Side-chain edits in a nanobody designed against a cyanobacterial dehydratase

The target is 4a-hydroxytetrahydrobiopterin dehydratase from Cyanophyceae: MVLANKANSSPEDIGANLTPDEIKDSLGVLTGWDLVDGHHLHKAWTFQDFSSALDWVSHAGAICEKQGHHADFKLGWGYAEAITYTHQSEGLTRADIALATELDSIEGVDMS

The starting binder is a nanobody (VHH): EVQLVESGGGLVQAGGSLRLSCVASGIDFDSSGMAWYRQPPGNERDWVATIIRKKKNYADSVKGRFTVSRDNAKNTLYLQMNSLEPEDTATYYCWDVLYMIWGQGTLVTVSS

A model of the two together, with the target as the first chain:
Amino acid sequence: MVLANKANSSPEDIGANLTPDEIKDSLGVLTGWDLVDGHHLHKAWTFQDFSSALDWVSHAGAICEKQGHHADFKLGWGYAEAITYTHQSEGLTRADIALATELDSIEGVDMS
Amino acid sequence: EVQLVESGGGLVQAGGSLRLSCVASGIDFDSSGMAWYRQPPGNERDWVATIIRKKKNYADSVKGRFTVSRDNAKNTLYLQMNSLEPEDTATYYCWDVLYMIWGQGTLVTVSS
């Protein structure tokens, strides 16, 4: 889902830094995501092998392309990590929350 | 024109059950992560449960007693609350993760 295509969202709302309350509410929903330094969200996933982690990152990358918003990824044997924040705001916006929820929704990849 | 409307609240005796509903309009409901929060009298709003596609997560305080579900054909989010305790007394809100909007809330009162 691409935030720029949401019918009722204003550009100001999409690009604005989240308030502390909005971040708190979002973290309640984003199980396993950590807020780091009040600046970015971080989460790690585990897998059986490198191939499964790579497949997950490939699916995650496709989501980033569809969203027009991109996380940084780390990939290793049996793990992948994602880091998301909005460079223009040096913090979190709705785009980061939207991306994090879509990454949490990835299915059909063997995860442990 | 995005709107969330909660219903199903009321007065119930401890040990009882209620089912809350939240009807969504103006959003791509199938793609949205949805959550329930509650605000006890005189307290901050607390996360209760989340459903992202088929993945469900619960606060420890409600695990085993509450079940979140969704009916995408009806654009409706549900919260089945069983074994209610006086501490569950609160206004219950649904929340759309992507649009970051709240409903008006529905009051649940659990009497001893």
């Amino acid at each position: 889902m691409v935030l720029a295509n949401k019918a009722n969202s204003s550009p100001e709302d999409i690009g604005a830094n989240l308030t502390p309350d909005e971040i708190k509410d979002s973290l309640g929903v984003l199980t396993g995501w950590d807020l780091v330094d009040g600046h970015h969200l971080h989460k790690a996933w585990t897998f059986q092998d490198f191939s499964s982690a790579l497949d997950w990152v490939s699916h995650a990358g496709a989501i980033c392309e569809k969203q027009g918003h991109h996380a940084d990824f780390k990939l290793g044997w049996g793990y992948a990590e994602a880091i998301t924040y909005t460079h223009q705001s040096e913090g979190l916006t709705r785009a980061d929350i939207a991306l994090a929820t879509e990454l949490d929704s990835i299915e059909g990849v063997d995860m442990s | 024109e995005v709107q969330l409307v909660e219903s199903g609240g009321g007065l119930v005796q401890a040990g009882g059950s209620l089912r809350l509903s939240c009807v969504a309009s103006g959003i791509d409901f199938d793609s949205s992560g949805m959550a329930w929060y509650r605000q006890p009298p005189g307290n901050e709003r607390d996360w209760v449960a989340t459903i992202i596609r088929k993945k469900k997560n619960y606060a420890d305080s409600v695990k085993g007693r509450f079940t979140v579900s969704r009916d995408n054909a009806k654009n409706t989010l549900y919260l089945q609350m069983n074994s209610l305790e006086p501490e569950d007394t609160a206004t219950y809100y649904c929340w759309d993760v992507l649009y970051m909007i709240w409903g008006q809330g529905t009051l649940v009162t659990v009497s001893s």

The site is largely helical. Binder framework residues and CDR3 meet the target stretch from Lys24 to Thr31, while CDR2 and CDR3 reach a helix running through target Arg94, Ala98, Thr101, Glu102 and Ser105. Numbering is sequential along each chain and follows no antibody scheme.

All structures, and all judgments of whether binding rises, falls or holds, are computed rather than measured. Each mutant is made from and compared with the best design so far, called the template.

1. Arg53Lys edits a CDR2 residue that forms a salt bridge with target Glu102 and both hydrogen-bonds to and rests against target Ser105. The edit is predicted to be neutral, and the template stays. Lysine keeps only the packing on Ser105, which suggests that the arginine's polar contacts contribute little, as is common where water competes for them.

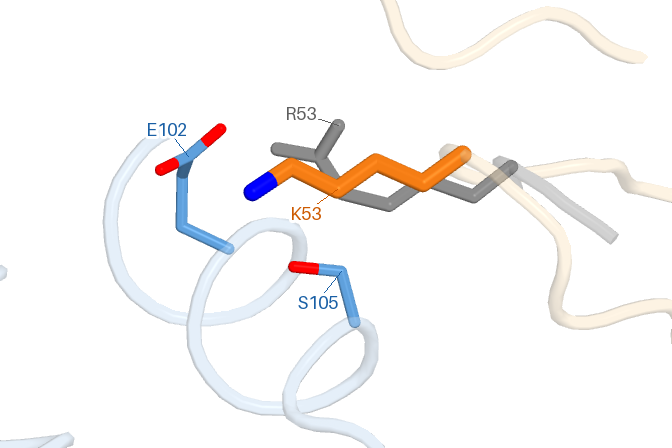
Arg53Lys beside target Glu102 and Ser105, with the old side chain in gray, the new one in orange and target residues in blue. Here and below, any dashes link polar atoms that lie close in one sampled model; the text counts only contacts that most of the models share.

2. Ile52Leu and Arg53Lys in CDR2 are combined with Tyr99Phe in CDR3. Ile52 grazes target Val29, Thr101 and Ser105, Arg53 engages Glu102 and Ser105, and Tyr99 lies against Lys6. The mutant ranks about level with the template and is not kept. Leu52 packs on Thr101, Lys53 touches Ser105 and this time pairs with Glu102, and the Phe99 backbone hydrogen-bonds to target Arg94. These conservative edits seem to exchange contacts of similar worth.

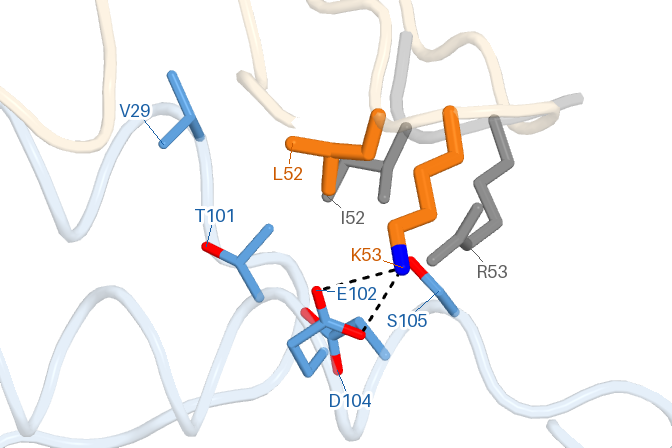
Ile52Leu and Arg53Lys with target Val29, Thr101, Glu102, Asp104 and Ser105.

3. Gly33Val adds a side chain at a CDR1 position that has no steady target contact. The modelled interface improves, and the mutant becomes the template. Val33 packs on target Thr101, and binder Trp47 gains contact with target Val29 and Thr31, although binder Arg53 and Val97 lose their packing on Ser105 and Thr101, respectively. The small branched side chain probably fills vacant space beside the threonine, whose methyl group suits a nonpolar partner.

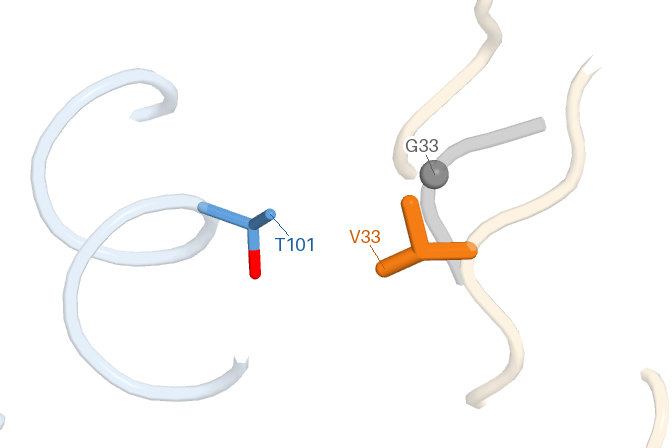
Gly33Val next to target Thr101.

4. Val97Pro replaces a CDR3 residue that rests on target Val29. This edit is predicted to impair binding and is dropped. Proline still packs on Val29, while binder Trp47 loses target Thr31. The contacts do not clearly explain the result, though proline's restricted backbone may fit the loop poorly in this template.

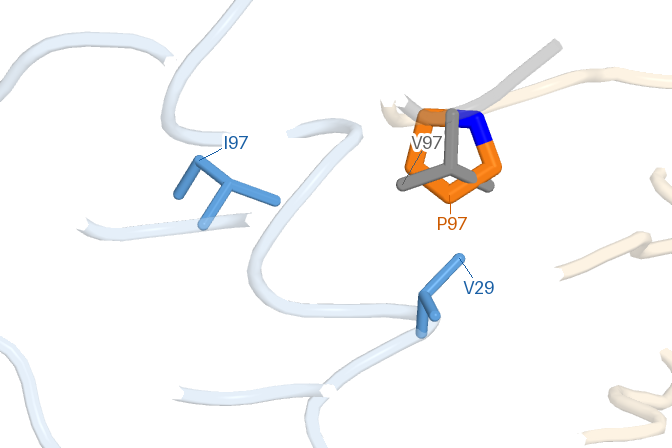
Val97Pro with target Val29 and Ile97.

5. Leu98Ile changes the branching of a CDR3 side chain that sits against target Ala98. The ranking is essentially unchanged, so leucine remains. Isoleucine touches the same alanine, and either isomer appears able to cover this small nonpolar patch.

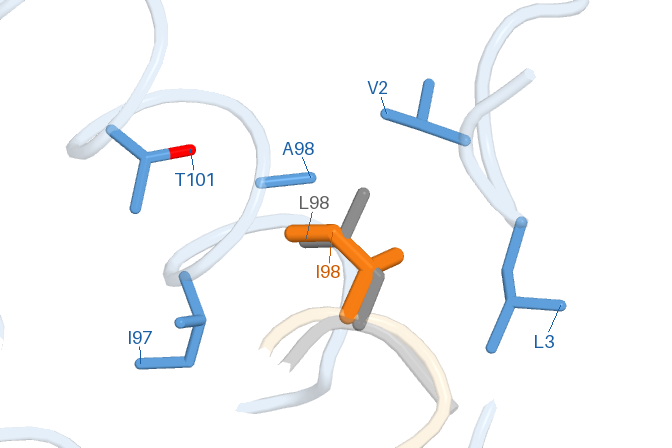
Leu98Ile among target Val2, Leu3, Ile97, Ala98 and Thr101.

6. Leu98Arg puts a long, charged side chain in place of the same leucine on target Ala98. The mutant ranks worse and is discarded. Arginine leaves Ala98 and only brushes target Arg94, while binder Trp47 and Ile52 lose their packing on Thr31 and Thr101, respectively. The likely cost is giving up a nonpolar contact while bringing like charges together.

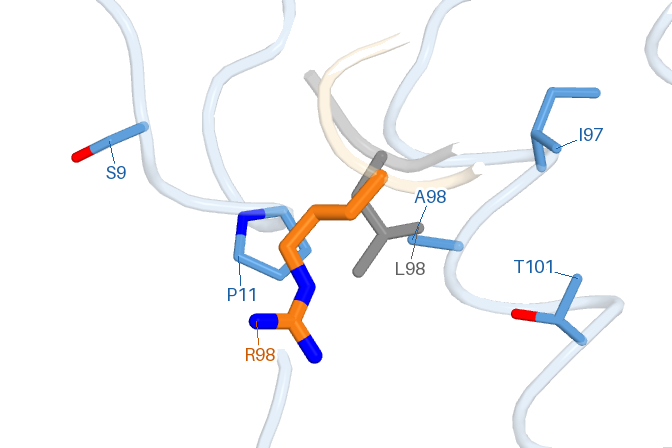
Arg98 replacing Leu98 near target Ser9, Pro11, Ile97, Ala98 and Thr101.

7. Arg53Asn shortens and neutralizes the CDR2 residue that pairs with target Glu102 and hydrogen-bonds to Ser105. Predicted binding is about the same, and the template is retained. Asparagine makes no lasting target contact, and binder Trp47 slips off target Thr31. Together with the lysine mutants, this suggests that the salt bridge is dispensable.

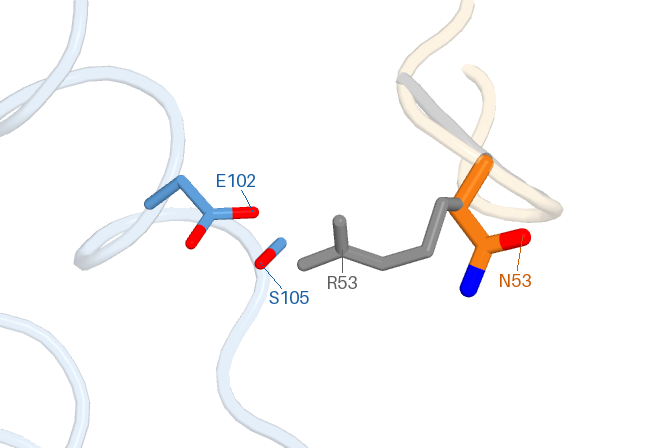
Arg53Asn with target Glu102 and Ser105.

8. Ala35Met enlarges a CDR1 residue that lightly touches target Val29. The edit is predicted to be strongly deleterious and is rejected. No reliable binding pose emerges, so new contacts cannot be assigned. The space next to Val29 probably accommodates a methyl group but not a long side chain.

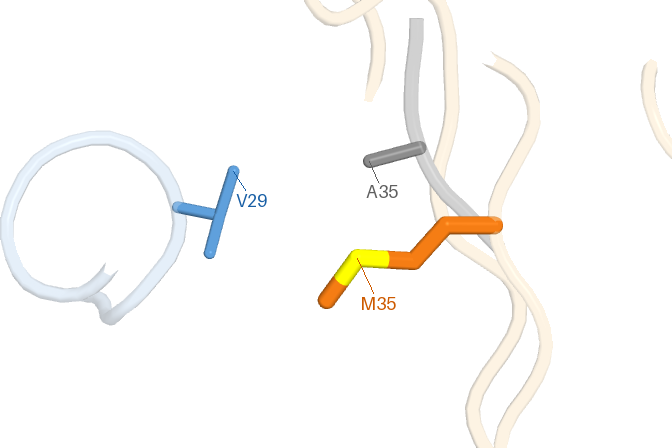
Ala35Met next to target Val29.

9. Met100Trp alters a CDR3 residue lying on target Leu18, Glu22 and Arg94. The edit is predicted to be beneficial, and this mutant is the new template. Tryptophan keeps those partners and adds target Ile97, its broad ring plausibly covering more nonpolar surface, including the aliphatic stems of the charged residues. The framework contacts also rearrange. Binder Asp46 takes over the salt bridge to target Lys24 from Glu44, and the Arg45 backbone hydrogen-bonds to that lysine. Binder Trp47 trades packing on Val29 and Thr31 for a hydrogen bond to the Gly28 backbone.

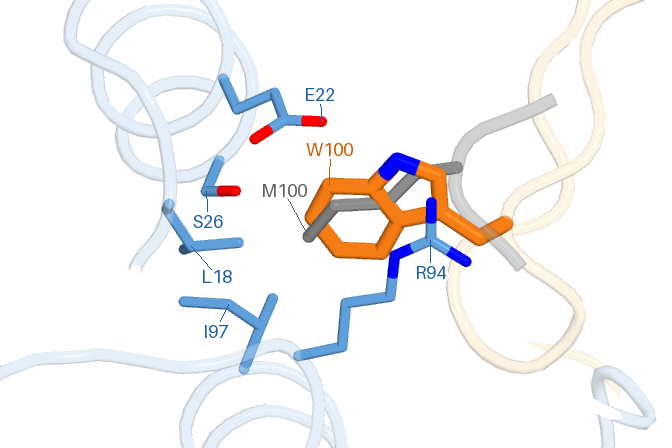
Met100Trp among target Leu18, Glu22, Ser26, Arg94 and Ile97.

10. Asp30Ile in CDR1 is combined with Val97Pro and Leu98Tyr in CDR3. Asp30 has no steady target contact, Val97 packs on target Val29, and Leu98 on target Ala98. The mutant ranks better, and all three edits are carried forward. Ile30 still lacks a steady partner, Pro97 touches both Val29 and Thr101, and Tyr98 spans Ala98 and Glu102. Binder Ala35 now packs on Val29, Tyr37 swaps its packing there for a hydrogen bond to the Val29 backbone, and Glu44 regains target Lys24. Binder Lys55 loses a hydrogen bond to the target Asp104 backbone.

Wider coverage of the helix may explain the gain, but no single edit can be credited. Proline alone ranked worse in an earlier template, so either its surroundings now suit it or the other edits outweigh its cost.

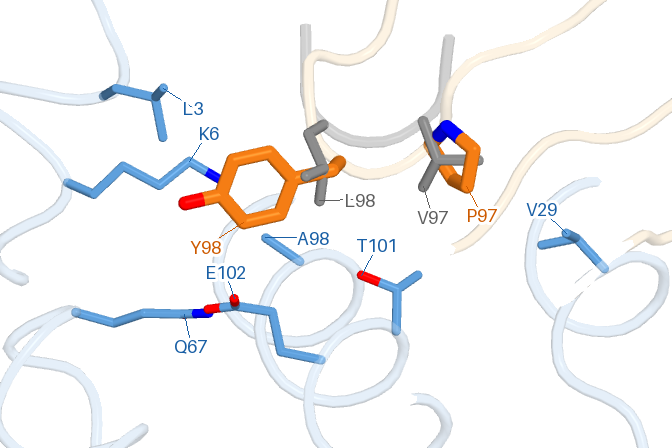
Leu98Tyr and Val97Pro with target Leu3, Lys6, Val29, Gln67, Ala98, Thr101 and Glu102.

11. Ser32Lys places a positive charge at a CDR1 position that just reaches target Ser105. The predicted effect is neutral, and the edit is not adopted. Lysine packs on Ser105 and forms a salt bridge with target Glu102. As at binder position 53, pairing with this glutamate seems to bring little, perhaps because it only repays the cost of shedding water.

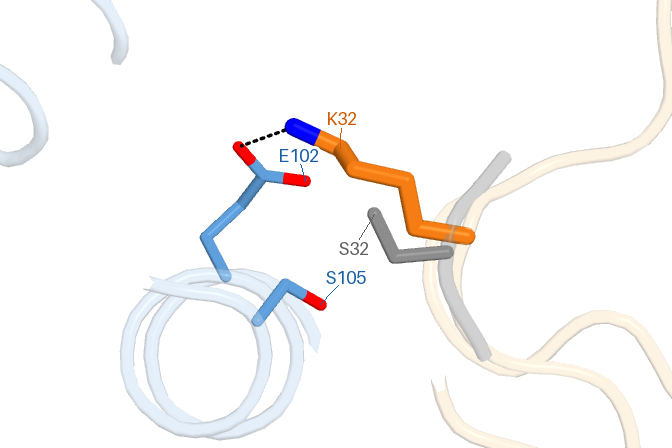
Ser32Lys with target Glu102 and Ser105.

12. Ile52Gln makes a CDR2 residue polar where it now rests on target Asp104. The modelled interface deteriorates, so isoleucine stays. Glutamine hydrogen-bonds to the target Thr101 backbone and packs on Asp104 and Ser105, while binder Asn57 gains a hydrogen bond to Thr31. However, binder Ala35 loses its packing on target Val29, and Tyr37 and Thr50 lose their hydrogen bonds to its backbone. The new polar contacts apparently fail to compensate for the looser hold on Val29.

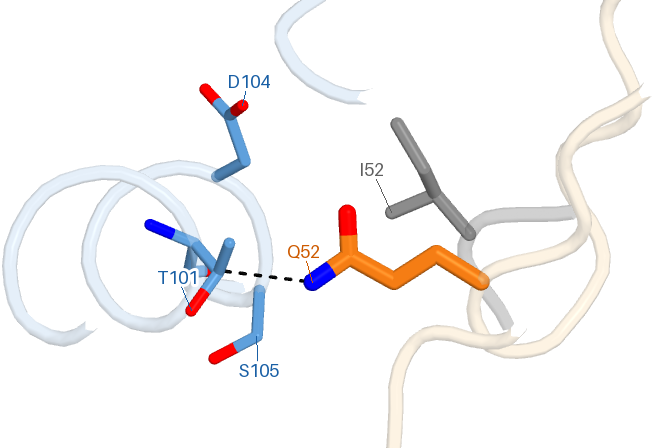
Ile52Gln with target Thr101, Asp104 and Ser105.

13. Thr50Met replaces a CDR2 residue that packs on target Val29 and hydrogen-bonds to its backbone. The mutant ranks far worse and is set aside. It cannot be placed on the target with confidence. Methionine lacks the hydroxyl group and is longer, so a lost hydrogen bond and crowding are both plausible causes.

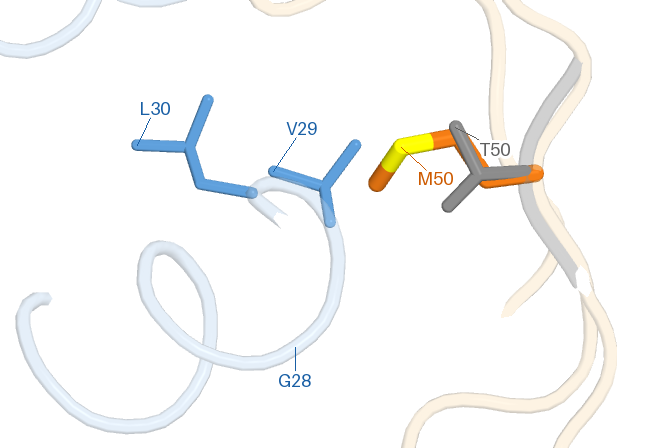
Thr50Met, laid onto the template's pose, with target Gly28, Val29 and Leu30.

14. Pro97Asn edits the CDR3 residue in contact with target Val29 and Thr101. A large loss of binding is predicted, and proline is retained. The model gives no dependable pose. Both valine and proline support a pose from this position, so a polar amide is probably ill suited to the nonpolar surface there, and added loop flexibility may contribute.

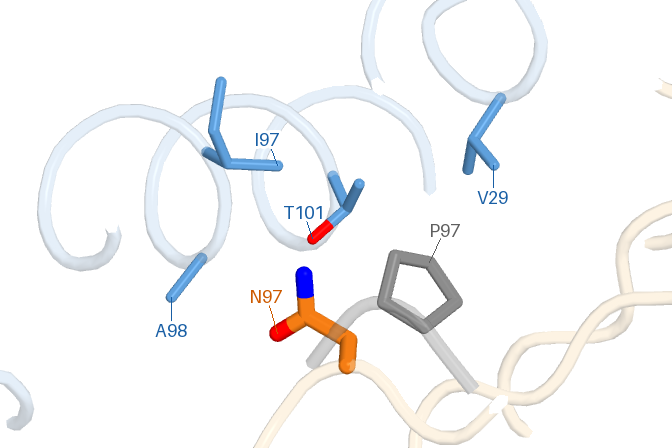
Pro97Asn with target Val29, Ile97, Ala98 and Thr101.

15. Trp95Phe shrinks a CDR3 aromatic residue that covers target Asp25, Ser26 and Val29. The edit is predicted to be deleterious, and the template is unchanged. Phenylalanine makes only glancing contact with Val29 and the pose shifts, with binder Thr50 losing its hydrogen bond to the Val29 backbone and Asn57 gaining one to Thr31. The larger indole ring seems necessary to span this stretch and seat the binder.

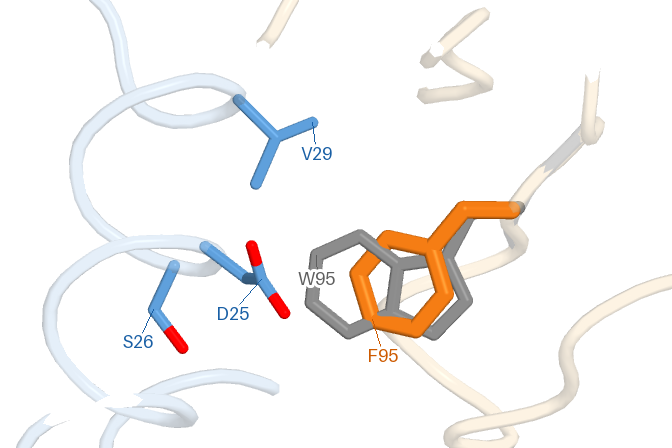
Trp95Phe with target Asp25, Ser26 and Val29.

16. Arg53Thr in CDR2 is combined with Tyr98Val and Tyr99Phe in CDR3. Arg53 now hydrogen-bonds to the target Ser105 backbone and packs and pairs with Glu107, Tyr98 covers Ala98 and Glu102, and Tyr99 skims Leu3. The combination is predicted to impair binding and is not kept. Thr53 touches Ser105 and Glu107 and hydrogen-bonds to the latter, Val98 retains only Glu102, and Phe99 grazes target Met1 and Lys6. Binder Ala35 again loses its packing on Val29, and Tyr37 and Thr50 their hydrogen bonds to it. Since earlier edits at positions 53 and 99 were tolerated, uncovering Ala98 is a plausible cause, but it is not isolated.

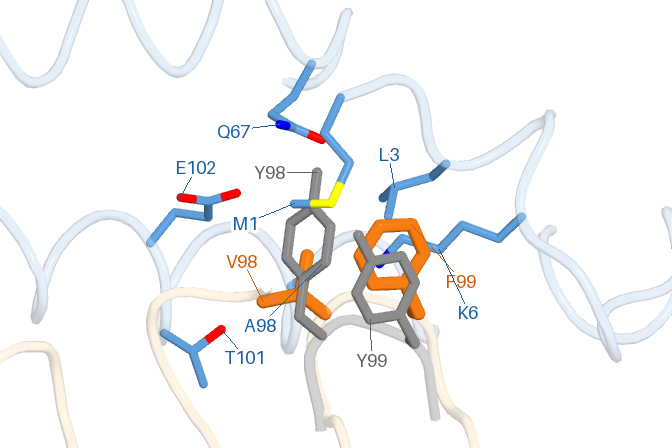
Tyr98Val and Tyr99Phe with target Met1, Leu3, Lys6, Gln67, Ala98, Thr101 and Glu102.

The best design overall is mutant 10, which carries Asp30Ile, Gly33Val, Val97Pro, Leu98Tyr and Met100Trp. It ranks far better than the starting nanobody, and its interface is predicted with confidence.

Its sequence is: EVQLVESGGGLVQAGGSLRLSCVASGIDFISSVMAWYRQPPGNERDWVATIIRKKKNYADSVKGRFTVSRDNAKNTLYLQMNSLEPEDTATYYCWDPYYWIWGQGTLVTVSS

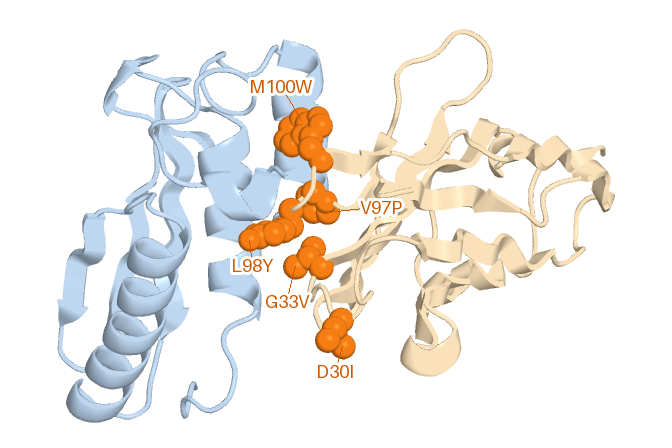
The whole final complex, with the target in pale blue, the binder in pale orange and side chains that differ from the start as orange spheres.

The predictions favor a close fit around target Val29. This means a small side chain at binder position 35, threonine at 50, tryptophan at 95 and a compact nonpolar residue at 97, with Tyr37 and Thr50 hydrogen-bonding to the target backbone. Along the neighboring helix they favor nonpolar coverage: valine at 33 against Thr101, a residue at 98 that covers Ala98 (tyrosine in the best design), and tryptophan at 100 over Leu18, Glu22, Arg94 and Ile97. Framework salt bridges to target Lys24 and Asp25 accompany this arrangement but are not tested directly, whereas adding or removing a salt bridge to Glu102 makes little predicted difference. The models disfavor long side chains at binder positions 35 and 50, a smaller ring at 95, polar amides at 52 and 97, and arginine at 98, near the target's own Arg94.